# A minibinder for an Emiliania huxleyi serine aminopeptidase S33 domain-containing protein

The covered surface of this target includes an exposed strand edge, a neighbouring helix and a largely hydrophobic stretch of sheet bordered by charged loops. The 79-residue binder starts with its N-terminal strand along that edge and two helices against the sheet. All structures and outcomes here are computed, not measured in a laboratory.

Target: PVLLFLPGIDGTGSAGATQWPRLASSFEVHALSFAPADRSSFGDVLSGCESFLGDTAAGRGTLLVGESTGAVAALGLAYRAPDAVDGLCLVNPATGYAGSALSTLAPLLPRLPRGVYRAAPYAVTPLFGKRDWFRSIVGEDATTGPPPLLPSPAAALAWRLEEHLRKGSAAVNGRLAAGGRAPASSTLLLAGGRDLVLASPAETSRLQQRLPGSVRKLLPSAGHACL

Starting binder: MSITQINSFNLDSEDPESLLFEGAERILDRDDDDDDDDEIVAIEAFLRAQVLRRRFGGSPRARRLIRALERRFERWVRR

Each step mutates the baseline, the best design so far. Mutations are always in the binder, and the residues they contact are the target's.

## Step 1: I3F/I6W/N7Y/E44F

Binder I3, I6 and N7 line the target's strand edge, while E44 hydrogen-bonds to target S26. Are four aromatics harmful or helpful?

Prediction: Harmful. W6 reaches target S14 and A17, but F44 loses the S26 bond, and binder Q5 and F9 leave target E28. The added bulk may disturb the fit.

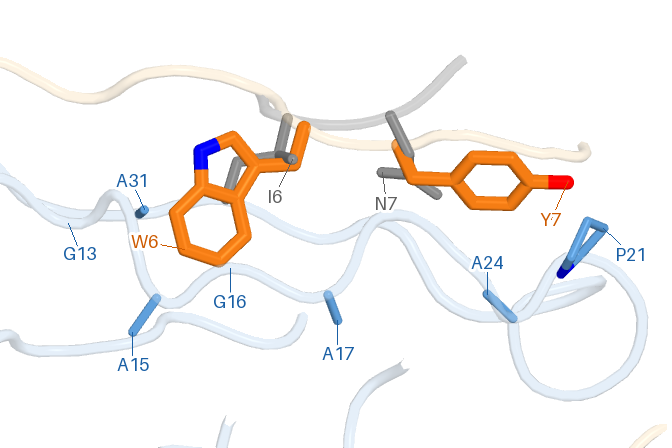
I6W and N7Y near target A17, P21 and A24, with old side chains gray, new ones orange and target residues blue. Dashes in these pictures mark polar contacts in a single prediction; the description keeps to bonds found in a majority of the models.

## Step 2: M1T/F9L/Q50N/V77E

The original residues touch target V45, F27, G87 and V215, respectively. Are these mutations worth keeping?

Prediction: Not especially; binding barely changes. T1 retains target L32 and F34, and N50 bonds to the S186 backbone, perhaps offsetting lost packing on V45 and G48.

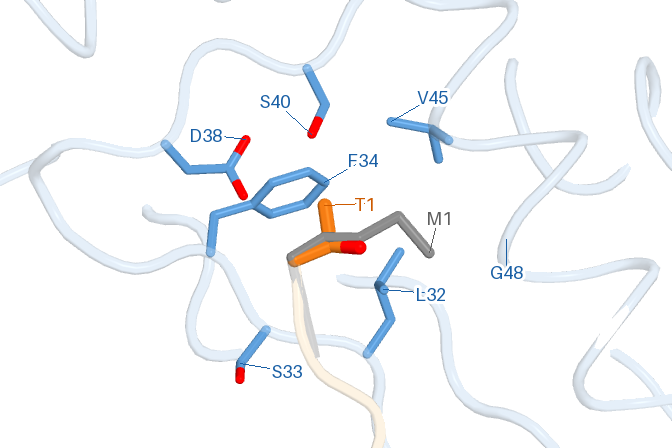
M1T beside target L32, F34 and V45.

## Step 3: S2T/N7G

Binder S2 hydrogen-bonds to target S33, and N7 to the F27 and V29 backbone. How would you characterise the outcome?

Prediction: Essentially unchanged binding. T2 and G7 pair backbone to backbone with S33 and V29, suggesting that the original side-chain bonds are dispensable.

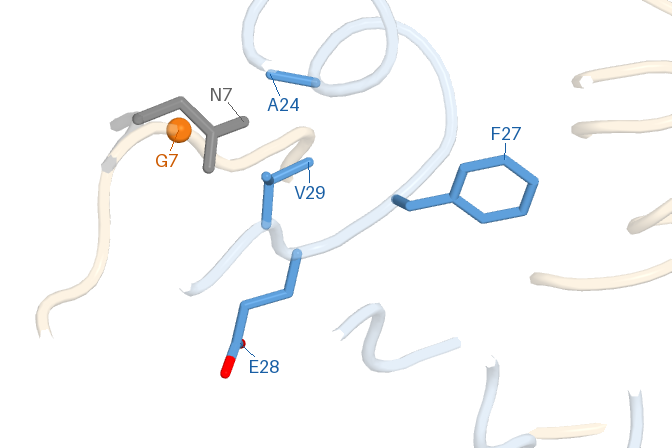
N7G beside target A24, F27 and V29.

## Step 4: Q5E/I6D/L20F/E44K

Binder Q5 and I6 rest on target E28–A31, L20 on P1, and E44 on S26. Would the variant hold more firmly?

Prediction: No, far less firmly, and no reliable placement emerges. Acids near target E28 and a lost hydrophobic side chain are plausible causes, though neither is isolated.

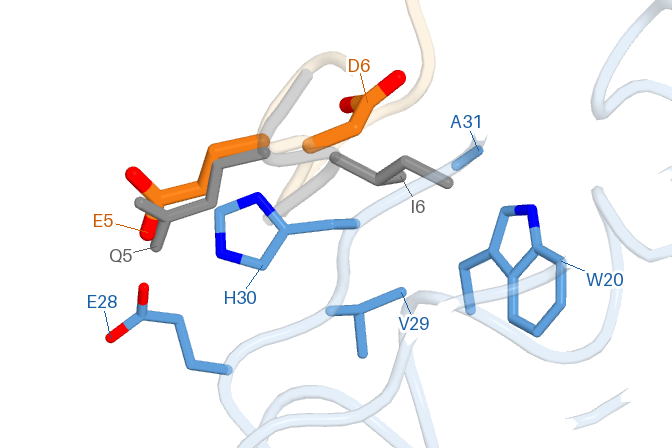
I6D and Q5E with target E28, V29 and H30.

## Step 5: L20F/I27V/L47I/F73K

Binder L20 touches target P1, L47 touches L63 and G87, and F73 covers L188 and V215; I27 has no lasting partner. Which ranks higher, variant or baseline?

Prediction: The baseline, by far. K73 loses L188, I47 trades G87 for F27, and binder V51 leaves L63. Poorer coverage of the hydrophobic sheet probably contributes.

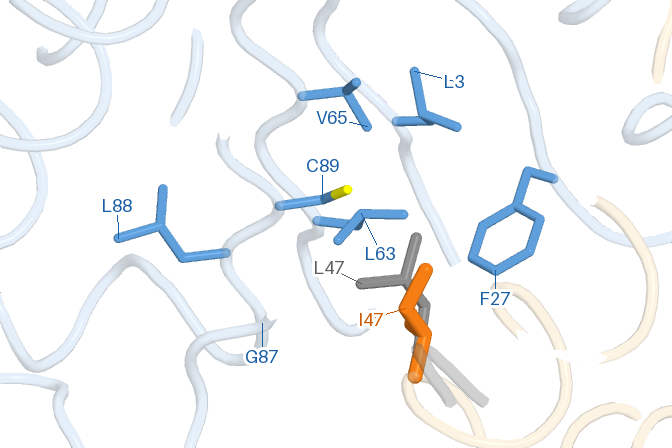
L47I among target F27, L63 and G87.

## Step 6: M1S/I3E/E39D/E44M

Binder M1 and I3 cover the patch around target L32, E39 grazes L219, and E44 bonds to S26. Do these mutations harm or help?

Prediction: Neither; they are roughly neutral. S1 and E3 leave the patch and the binder shifts, with its Q5 replacing S2 opposite target S33. The new pairing may compensate.

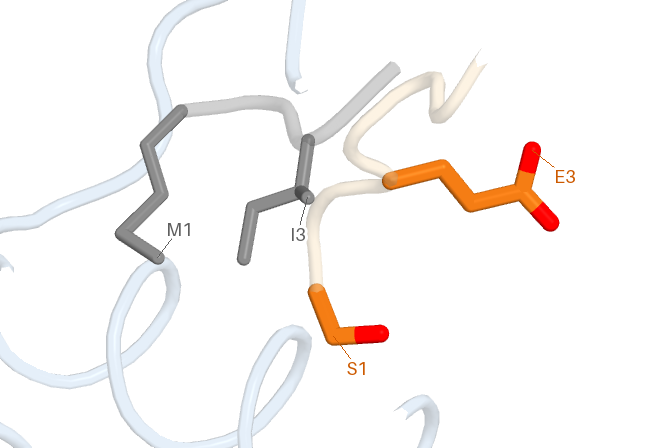
M1S and I3E, with the old binder laid onto the new pose and no target residue close enough to draw.

## Step 7: Q5L/R48Q/R55H/R71A

Binder Q5 lies on target E28 and H30, R48 bonds to S26, and R55 forms a salt bridge with D86; R71 has no regular contact. Is this set worth adopting?

Prediction: Yes, binding improves. L5 keeps the same partners, Q48 packs against target P1 and F27, and H55 hydrogen-bonds to D86. Closer packing may help, but no mutation can be credited alone. All four enter the baseline.

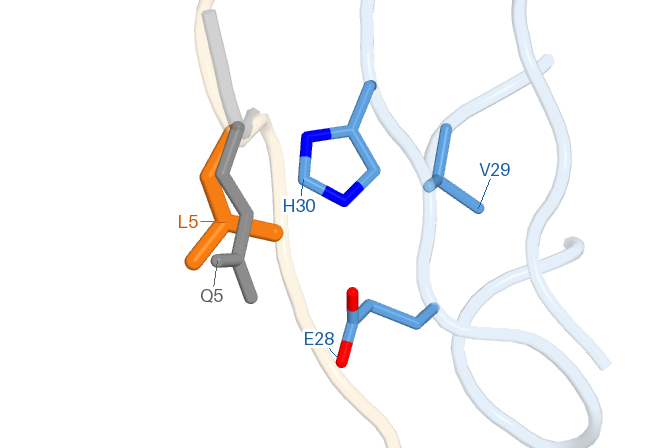
Q5L beside target E28 and H30.

## Step 8: N7G/E39M

Binder N7 now touches target A24 and pairs with V29, while E39 only brushes L219. What outcome would you expect?

Prediction: Improved binding. G7 preserves the pairing, M39 meets target L227, and binder I6 gains W20. Since N7G was neutral alongside S2T, methionine's hydrophobic contact is the likelier cause, although the background differs. Both are carried forward.

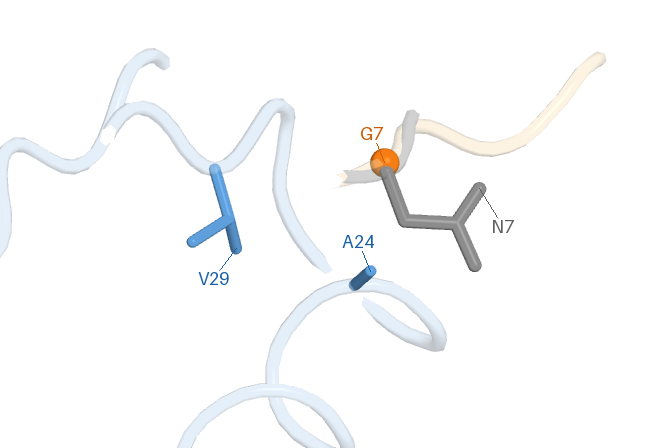
N7G beside target A24 and V29.

## Step 9: L5A/S8D/L20Q/R30M

Binder L5 and S8 touch target E28, L20 touches P1, and R30 bonds to S26. Would the grip tighten?

Prediction: No, it loosens. A5 and D8 scarcely reach the target, M30 loses its bond, and binder G7 unpairs from V29. The strand's end appears to fray.

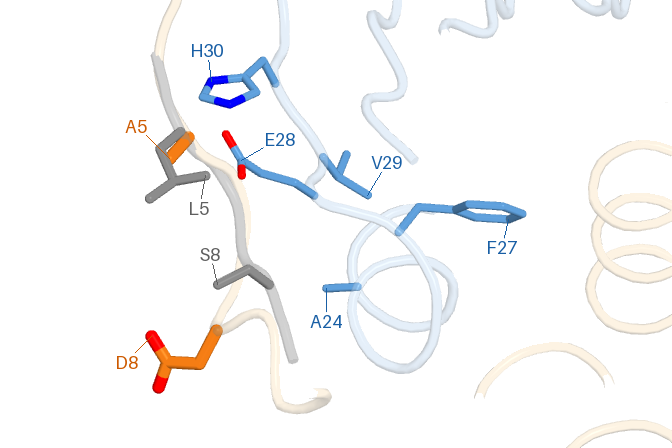
L5A and S8D near target E28, V29 and H30.

## Step 10: D38E/I40Q/E44T/Q50T

Binder D38, I40 and E44 engage the target helix at R22, L23 and S26; Q50 bonds to S186. How does the variant rank against the baseline?

Prediction: The baseline binds more strongly. T50 keeps its bond, but the R22 salt bridge disappears and both Q40 and T44 lose L23. Reduced contact with that helix is a likely reason.

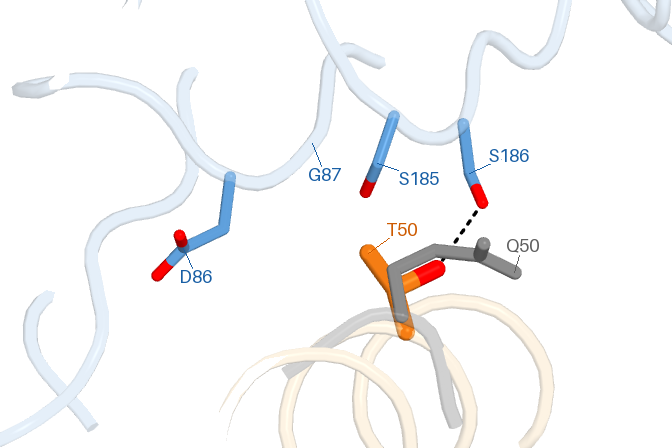
Q50T beside target D86 and S186.

## Step 11: L20W/F46Y

Binder L20 touches target P1, and F46 covers S186–L188. Are larger side chains harmful or helpful?

Prediction: Neither, on balance. W20 moves to target G59–G61, while Y46 retains its packing and bonds to the T187 backbone. Both sites seem to have spare room.

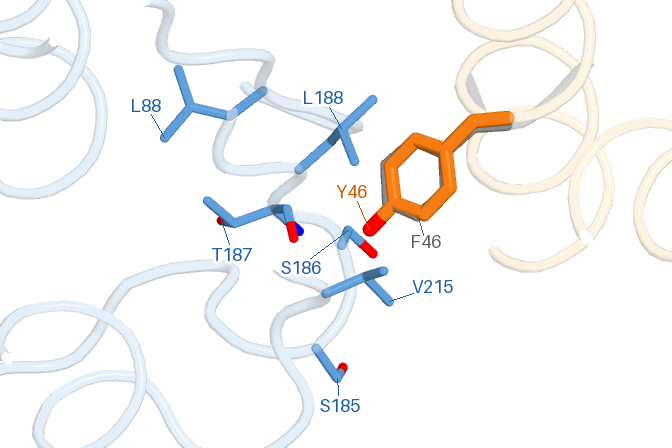
F46Y beside target S186, T187 and L188.

## Step 12: R30K/Q50L/F73I/R79I

Binder R30 and Q50 bond to target S26 and S186, F73 covers L188 and V215, and R79 skims K217. Should these mutations stay?

Prediction: No, binding declines. Both hydrogen bonds vanish, and I73 only grazes V215. Either the polar losses or the missing ring could be responsible.

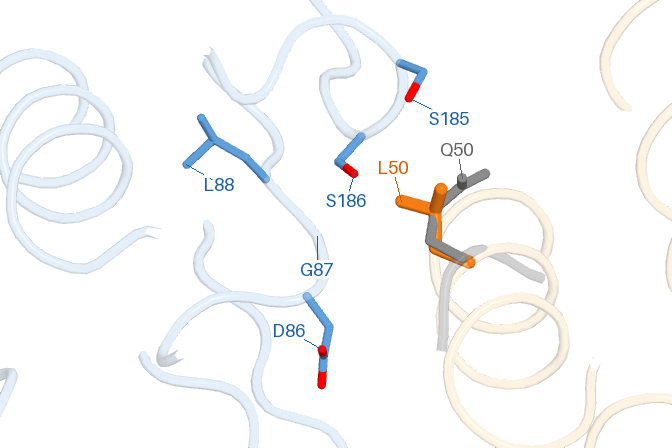
Q50L near target G87 and S186.

## Step 13: S2N/I3Q/F73Y/V77D

Binder S2 bonds to target S33, I3 sits among L4, H30, L32 and F52, F73 covers L188, and V77's backbone bonds to K217. How would you describe the effect?

Prediction: Impaired binding, despite a new salt bridge from D77 to K217. Y73 keeps its contacts, but Q3 loses L4 and H30, and binder W76 loses L190. Thinner packing may outweigh the charge pair.

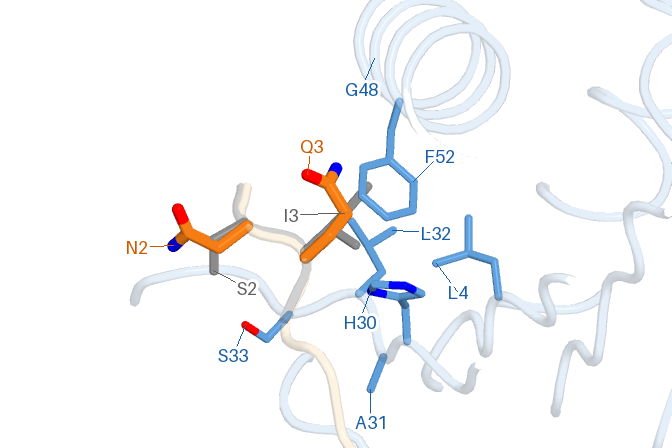
I3Q and S2N near target L32, S33 and F52.

## Step 14: F9M/F46Y/L47A/V77I

Binder F9 touches target S25–F27, F46 covers S186–L188, L47 contacts F27, L63, G87 and L88, and V77 bonds to K217. Would this version hold more firmly?

Prediction: No, much less firmly. A47 loses G87 and L88, M9 loses F27, and binder V51 leaves P1 and L63. F46Y was tolerated earlier, and a cavity left by alanine is the leading suspect.

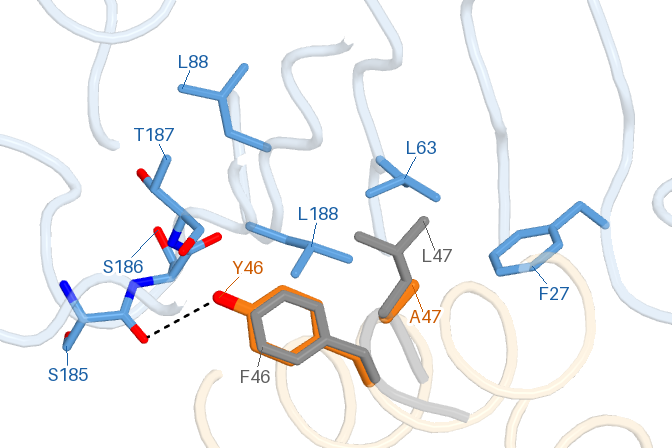
F46Y and L47A with target F27, L63, L88 and T187.

## Step 15: I3R/R30E

Binder I3 occupies the patch around target L32, and R30 bonds to S26. Which comes out ahead, variant or baseline?

Prediction: The baseline binds more strongly. The binder shifts: R3 moves to target A35 and D38, and binder S2 unpairs from S33. A new salt bridge from E30 to R22 apparently cannot compensate.

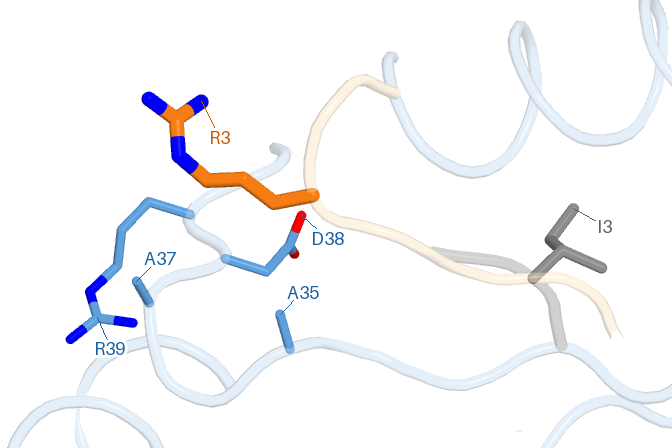
I3R near target A35 and D38, with the old binder laid onto the new pose.

## Step 16: I3L/W76Y

Binder I3 touches target L4, H30, L32 and F52, while W76 spans L190, K217 and L219. Is this pair harmful or helpful?

Prediction: Harmful. L3 keeps all but H30, whereas Y76 has no persistent contact. Losing tryptophan's broad ring probably matters more.

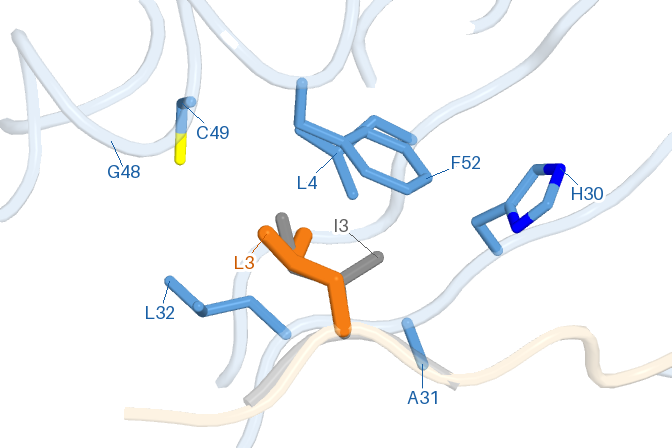
I3L among target L4, L32 and F52.

## Step 17: T4I/I43R/Q50R/H55V

Binder T4 pairs with target A31, I43 rests on L190, and Q50 and H55 bond to S186 and D86. Are these mutations worth keeping?

Prediction: No, binding declines sharply, with no dependable pose. Arginine at 43 would put charge against a hydrophobic surface, but the other mutations may contribute.

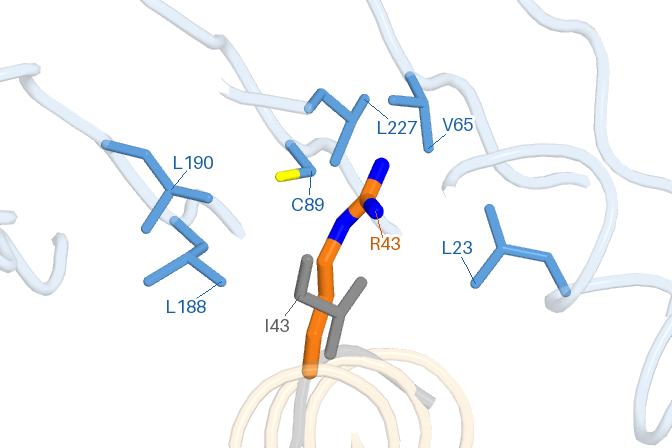
I43R near target L188, L190 and L227, with the variant laid onto the earlier design's pose.

## What the predictions favor

The best design comes from step 8 and carries Q5L/N7G/E39M/R48Q/R55H/R71A. It is predicted to bind far better than the start, with a confidently modelled interface.

Final binder: MSITLIGSFNLDSEDPESLLFEGAERILDRDDDDDDDDMIVAIEAFLQAQVLRRHFGGSPRARRLIRALEARFERWVRR

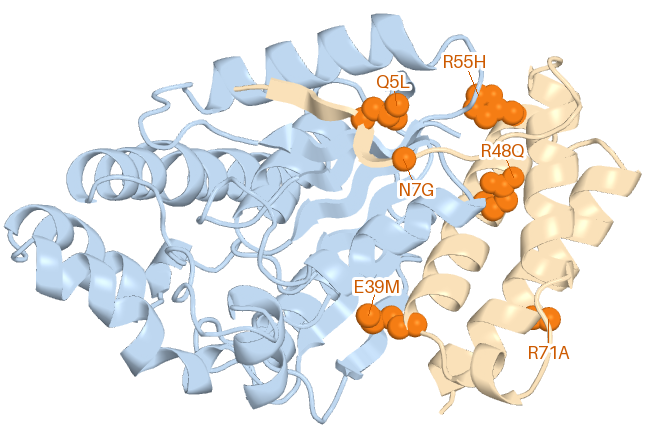
The final complex, target pale blue and binder pale orange, with side chains that differ from the start as orange spheres.

Because mutations come in groups, individual preferences are inferences. The predictions favor backbone pairing from binder positions 2, 4, 6 and 7 to target V29–S33, with hydrophobic side chains at 3, 5 and 6, although one shifted pose tolerates glutamate at 3.

Over the sheet, they favor binder L47 against target L63, aliphatic side chains at 39, 40 and 43, and aromatics at 46, 73 and 76, with tryptophan at 76. Polar partners suit the rim: binder D38 for target R22, R30 for S26, Q50 for S186, and R54 and H55 for D86.

They disfavor crowding the strand with aromatics, placing acids near target E28, and shrinking or charging the side chains that cover the hydrophobic sheet.